Mutating a minibinder against a Rhodobacterales protein

The target is the metallo-beta-lactamase-like C-terminal domain-containing protein from Rhodobacterales.

Target sequence: MRLRQLIDNHHGALERLERHLDIPRTAAECFAPLFKREIGPQEYGLALVEAVAHLNHLHQTGRAVRRLNESGAWEFSRAG

Starting binder: MEEFKKRLKKFAYHIILAFGGDPKEHIEVIANGLVKYILREEDVSLSKDELLEIALEILNEAIEDIKTGEWKKVLNQ

In silico complex, binder last:
Amino acid sequence: MRLRQLIDNHHGALERLERHLDIPRTAAECFAPLFKREIGPQEYGLALVEAVAHLNHLHQTGRAVRRLNESGAWEFSRAG
Amino acid sequence: MEEFKKRLKKFAYHIILAFGGDPKEHIEVIANGLVKYILREEDVSLSKDELLEIALEILNEAIEDIKTGEWKKVLNQ
Repeated sequence: MRLRQLIDNHHGALERLERHLDIPRTAAECFAPLFKREIGPQEYGLALVEAVAHLNHLHQTGRAVRRLNESGAWEFSRAG
Repeated sequence: MEEFKKRLKKFAYHIILAFGGDPKEHIEVIANGLVKYILREEDVSLSKDELLEIALEILNEAIEDIKTGEWKKVLNQ
């Protein structure tokens, strides 16, 4: 059950994230598709780190591209 | 230990660049999140307190490297 749960959660989260990247977005703009719930102040640090891990995965696998925005932050968008 | 810190610093660059705000005001929140992530995803023998000390050190280094532009040399290798 735990292995199947992890596989389903990651596959679904990555698909939702990829669809969400139809325009350029920062990591903080990606919480909704990834977590499907509101992120409170105590969870923000972990949520940010999780979002970065997922975005880096999409970038490393060629499913997302990234650029520095005018503020010097990464923005990601869907490659396809 | 050195390879772990090296990987962690590269990850820290991505976290700080993704944050977009002033990370110094929120560094403890970010560090605690990073420690929780490491304890879940890595098989490390370090305690939570030891990881937090390392995470704070590395995050502060990454903030400075981003101010000076040094992160570009590290990630572009």

All structures and binding effects here are computed rather than measured, and may be mistaken.

The first design mutates the binder from I to R at position 15 and Y to Q at position 37. I15 rests on target L48, V49 and V52, and Y37 on target V49, E50 and A53. How does it stack up against the baseline, our starting binder?

Result: Far behind in predicted binding, with no reliable placement on the target. Polar replacements probably suit this largely hydrophobic patch poorly.

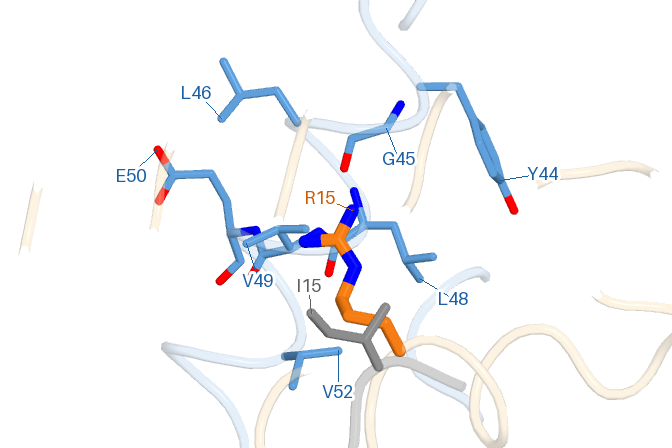
I to R at position 15, overlaid on the baseline pose near target L48, V49 and V52 (old side chain gray, new orange, target blue). Throughout, dashed lines are the polar contacts of just the one model drawn; the text follows the consensus of the predictions, so the two can differ.

Now change I to F at position 15, I to L at position 30 and L to E at position 34. I15 and L34 share target V49, while I30 grazes target G45 and L48. Would this hurt the binder's grip?

Result: Yes, predicted binding weakens sharply, and no dependable complex emerges. Crowding at 15 or burying a charge at 34 could be responsible.

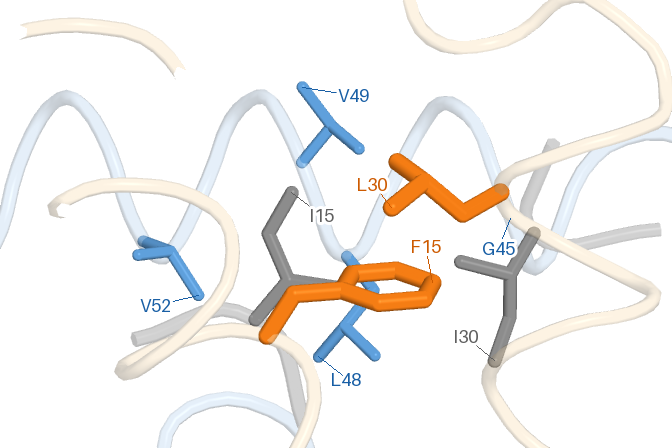
I to F at position 15 and I to L at position 30, with target G45, L48, V49 and V52.

Binder I15 sits on the hydrophobic patch, and R40 forms a salt bridge with target E50. If we mutate I to Y at position 15 and R to L at position 40, do we lose affinity?

Result: Yes, predicted affinity falls steeply, leaving the binding geometry uncertain. Position 15 may lack room for larger side chains, though it has never changed alone.

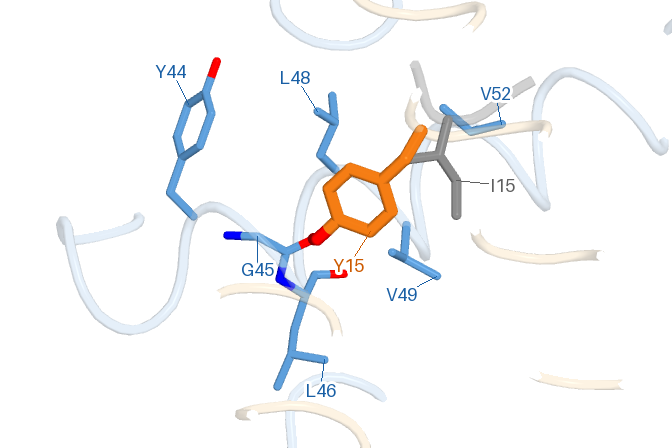
I to Y at position 15, with target L48, V49 and V52.

Binder H14 touches target N56 and hydrogen bonds to target R66, while G33 skims target G45, L46 and V49. What happens to binding with H to Y at position 14 and G to Q at position 33?

Result: It likely drops greatly. There is no trustworthy arrangement to inspect, but both mutations add bulk that might keep the surfaces apart.

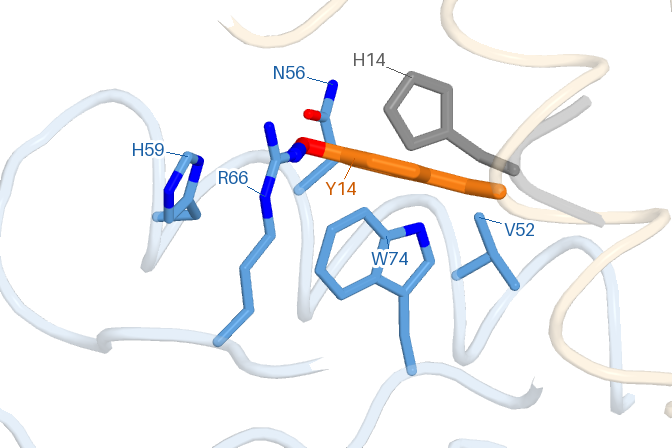
H to Y at position 14, with target N56, R66 and W74.

Take L to F at position 17 and L to I at position 34. L17 lies against target W74, their backbones hydrogen bonded, and L34 meets target V49. How does this design compare with the baseline?

Result: It is predicted to fall behind. F17 keeps both interactions and adds target L68, but I34 hardly reaches target V49. Binder I15 and W71 lose target L48 and L68 respectively, so the losses may outweigh the gain.

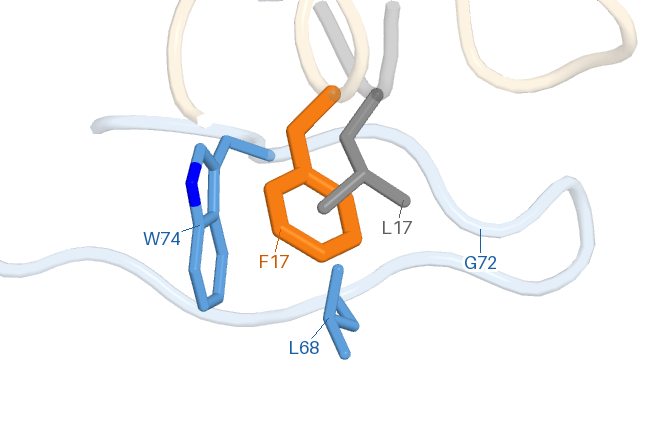
L to F at position 17, with target L68, G72 and W74.

Binder L17 leans on target W74, and Y37 covers target V49, E50 and A53. Would L to T at position 17 and Y to F at position 37 loosen the grip?

Result: Yes, binding is expected to weaken. F37 adds target L3 and L46, and binder E41 reaches target L6. T17 keeps the backbone bond to target W74 but trades packing for another hydrogen bond, possibly a poor exchange beside an aromatic ring.

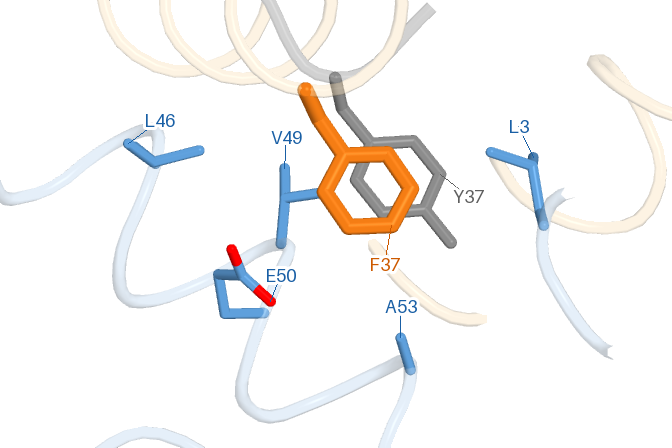
Y to F at position 37, with target L3, L46, V49, E50 and A53.

Binder L17 and L34 contact target W74 and V49 respectively, and loop residue G20 brushes target A73. Do we lose affinity with L to R at position 17, G to S at position 20 and L to R at position 34?

Result: Yes, computed affinity falls a long way, without a credible docked structure. Placing charges against two hydrophobic residues is a plausible cause.

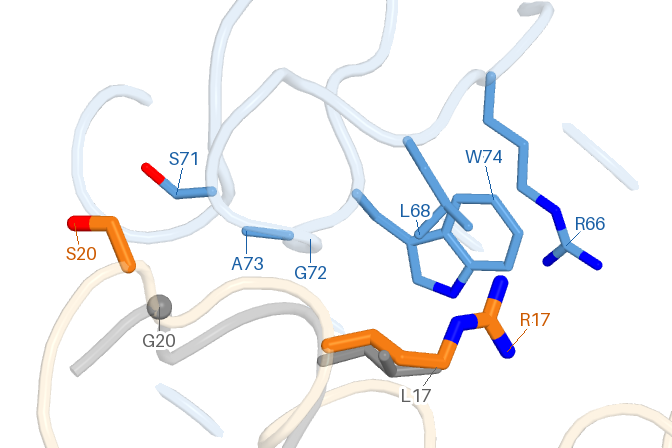
L to R at position 17 and G to S at position 20, overlaid on the baseline pose near target A73 and W74.

Consider H to I at position 14 and D to N at position 22. H14 engages target N56 and R66, while D22, in a loop, has no lasting target contact. What happens to binding?

Result: It likely goes up, and this design becomes the baseline. I14 gives up the hydrogen bond but nestles against target V52, N56 and W74. That packing probably compensates for binder I15 losing target L48 and binder W71 losing target L68, although N22 may also contribute.

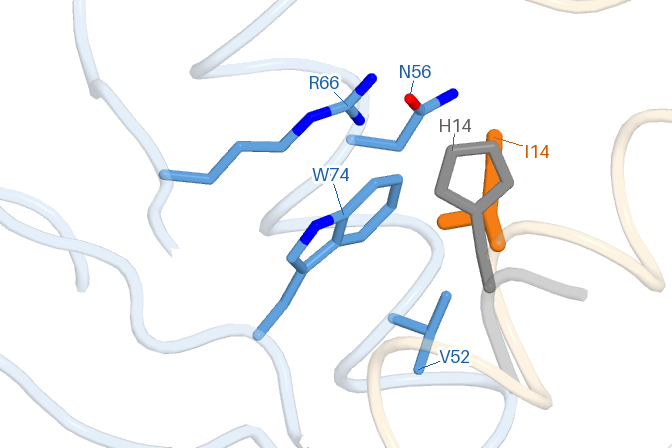
H to I at position 14, with target V52, N56, R66 and W74.

Binder R40 pairs with target E50, while I66, on the binder's third helix, makes no steady contact. Where do R to E at position 40 and I to V at position 66 leave us against the baseline?

Result: Ahead in predicted binding, so both mutations are kept. E40 replaces a salt bridge with a like charge near target E50, which would ordinarily repel, and V66 stays out of contact. The contacts do not explain this gain.

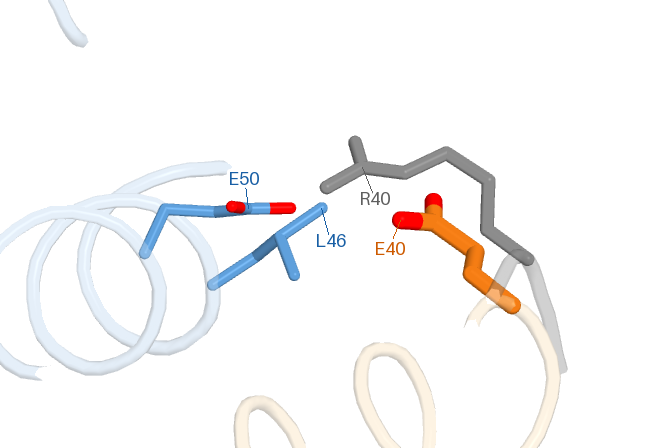
R to E at position 40, with target L46 and E50.

On the binder's fourth helix, W71 presses against target W74 and N76 makes a backbone hydrogen bond to target R66. Would W to L at position 71 and N to D at position 76 hurt the grip?

Result: Yes, modelled binding weakens severely. Neither new residue holds the target, and binder A18 loses target F76. Leucine may be too short to span the gap that tryptophan bridges.

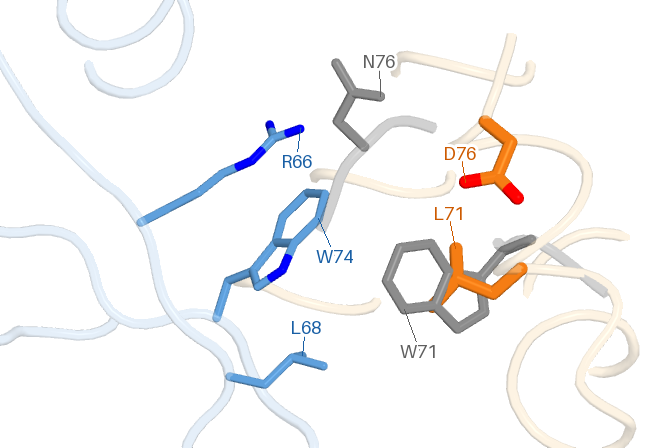
W to L at position 71 and N to D at position 76, with target R66, L68 and W74.

Binder F19 touches target L48, and V29 touches target Y44. If we mutate F to L at position 19 and V to A at position 29, do we lose affinity?

Result: No, predicted affinity is roughly kept, and the baseline stays unchanged. L19 still meets target L48, which may suffice. A29 only grazes target G45, binder I15 loses target V49, and binder A18 loses target A27 and F76, apparently at little net cost.

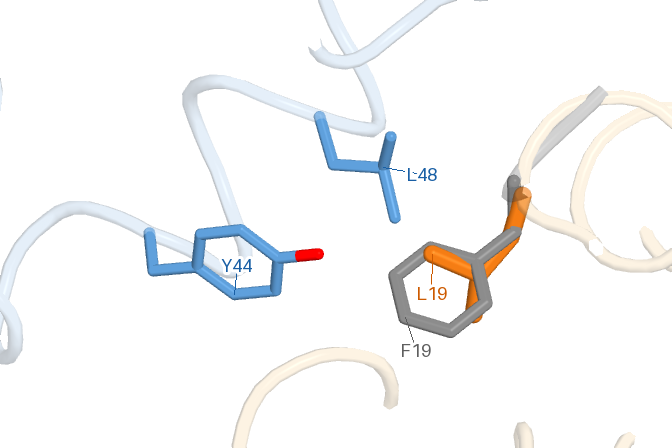
F to L at position 19, with target Y44 and L48.

Binder F11 covers target V49 and A53, while A18 touches target F76 and shares a backbone hydrogen bond with target A27. What happens to binding with F to M at position 11 and A to L at position 18?

Result: It likely plunges, and the binder finds no convincing position. Losing the aromatic ring at 11 or overfilling the space at 18 could explain it.

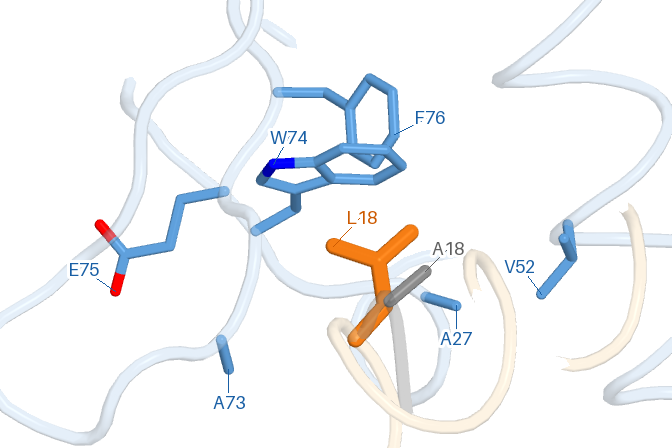
A to L at position 18, overlaid on the baseline pose near target A27, V52, W74 and F76.

Try F to Y at position 19 and Y to T at position 37. F19 contacts target L48, and Y37 spans target V49, E50 and A53. How does this design stack up?

Result: Far behind the baseline in predicted binding. Y19 adds target Y44, but T37 retains only target V49, which binder I15 and L34 both lose. Threonine seems too small to replace the ring, though its effect is not isolated.

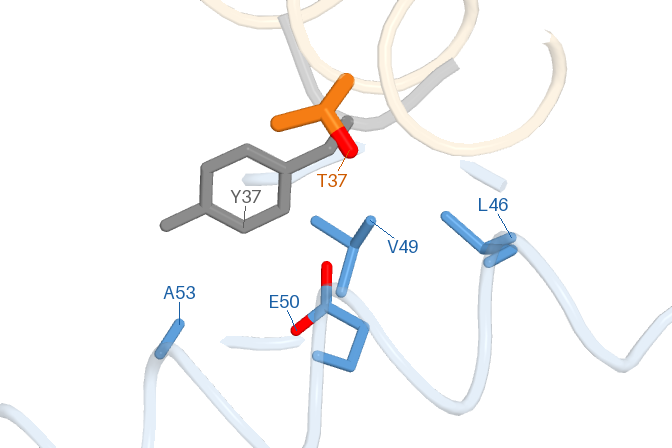
Y to T at position 37, with target L46, V49, E50 and A53.

Binder A18 contacts target A27 and F76, and W71 rests on target W74. Would A to F at position 18 and W to M at position 71 weaken the hold?

Result: Yes, by a large predicted margin. F18 reaches target V52, L55, W74 and F76 but loses the backbone bond, and M71 disengages. Binder I30, L34 and N76 also lose contacts, suggesting that the new ring may displace the binder.

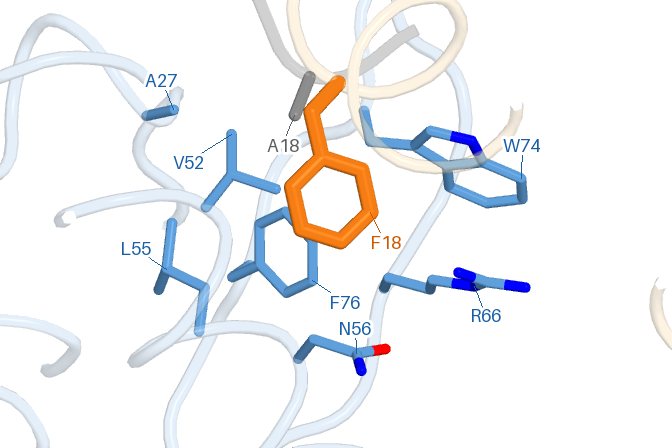
A to F at position 18, with target A27, V52, L55, W74 and F76.

Binder W71 and N76 hold target W74 and R66 respectively. Do W to R at position 71 and N to H at position 76 cost affinity?

Result: Yes, predicted affinity falls. Neither replacement stays in contact, binder A18 loses target A27 and F76, and binder I30 loses target L48. Again, tryptophan may help seat the binder.

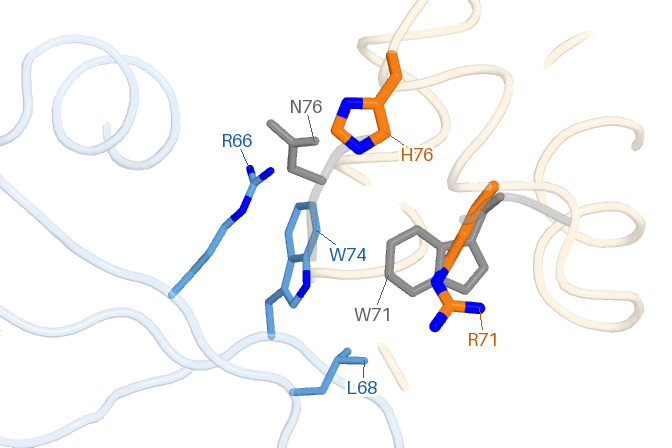
W to R at position 71 and N to H at position 76, with target R66, L68 and W74.

Make A to S at position 18, P to F at position 23 and L to M at position 75. A18 meets target A27 and F76, P23 has no stable target contact, and L75 brushes target W74. What happens to binding?

Result: It likely goes up, and all three mutations are kept. S18 now lies against target V52 instead, while F23 and M75 make no steady contact. Binder I15 loses target V49, and binder N76 its bond to target R66. Serine may fit where larger residues cannot, but the contacts do not clearly explain the gain.

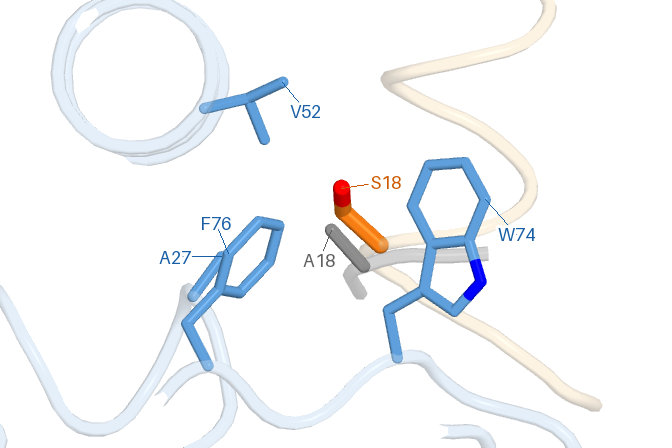
A to S at position 18, with target A27, V52, W74 and F76.

The best design overall carries I14, S18, N22, F23, E40, V66 and M75. Its interface is confidently modelled, and it is predicted to bind far better than the start.

Final binder: MEEFKKRLKKFAYIIILSFGGNFKEHIEVIANGLVKYILEEEDVSLSKDELLEIALEILNEAIEDVKTGEWKKVMNQ

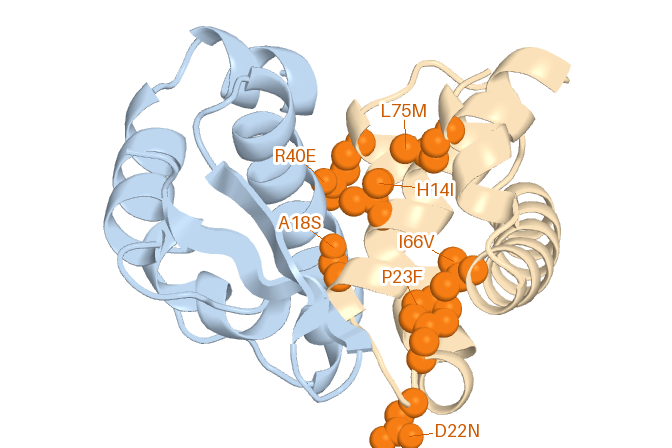
The final complex, with the target pale blue, the binder pale orange and side chains that differ from the start as orange spheres.

The predictions favor hydrophobic cover for the target helix bearing L48, V49, V52 and A53. The binder supplies it through aromatic F11 and Y37, aliphatic I15, I30 and L34, and either F or L at 19. Target W74 is best served by binder I14, L17 with its backbone hydrogen bond, and the large ring of W71. Binder position 18 appears to need a small residue, while a salt bridge to target E50 is dispensable.

The predictions disfavor bulk at binder positions 15 and 18, charge at 15, 17 and 34, smaller polar residues at 37, and replacing W71. Because every design combines mutations, each of these preferences remains an inference.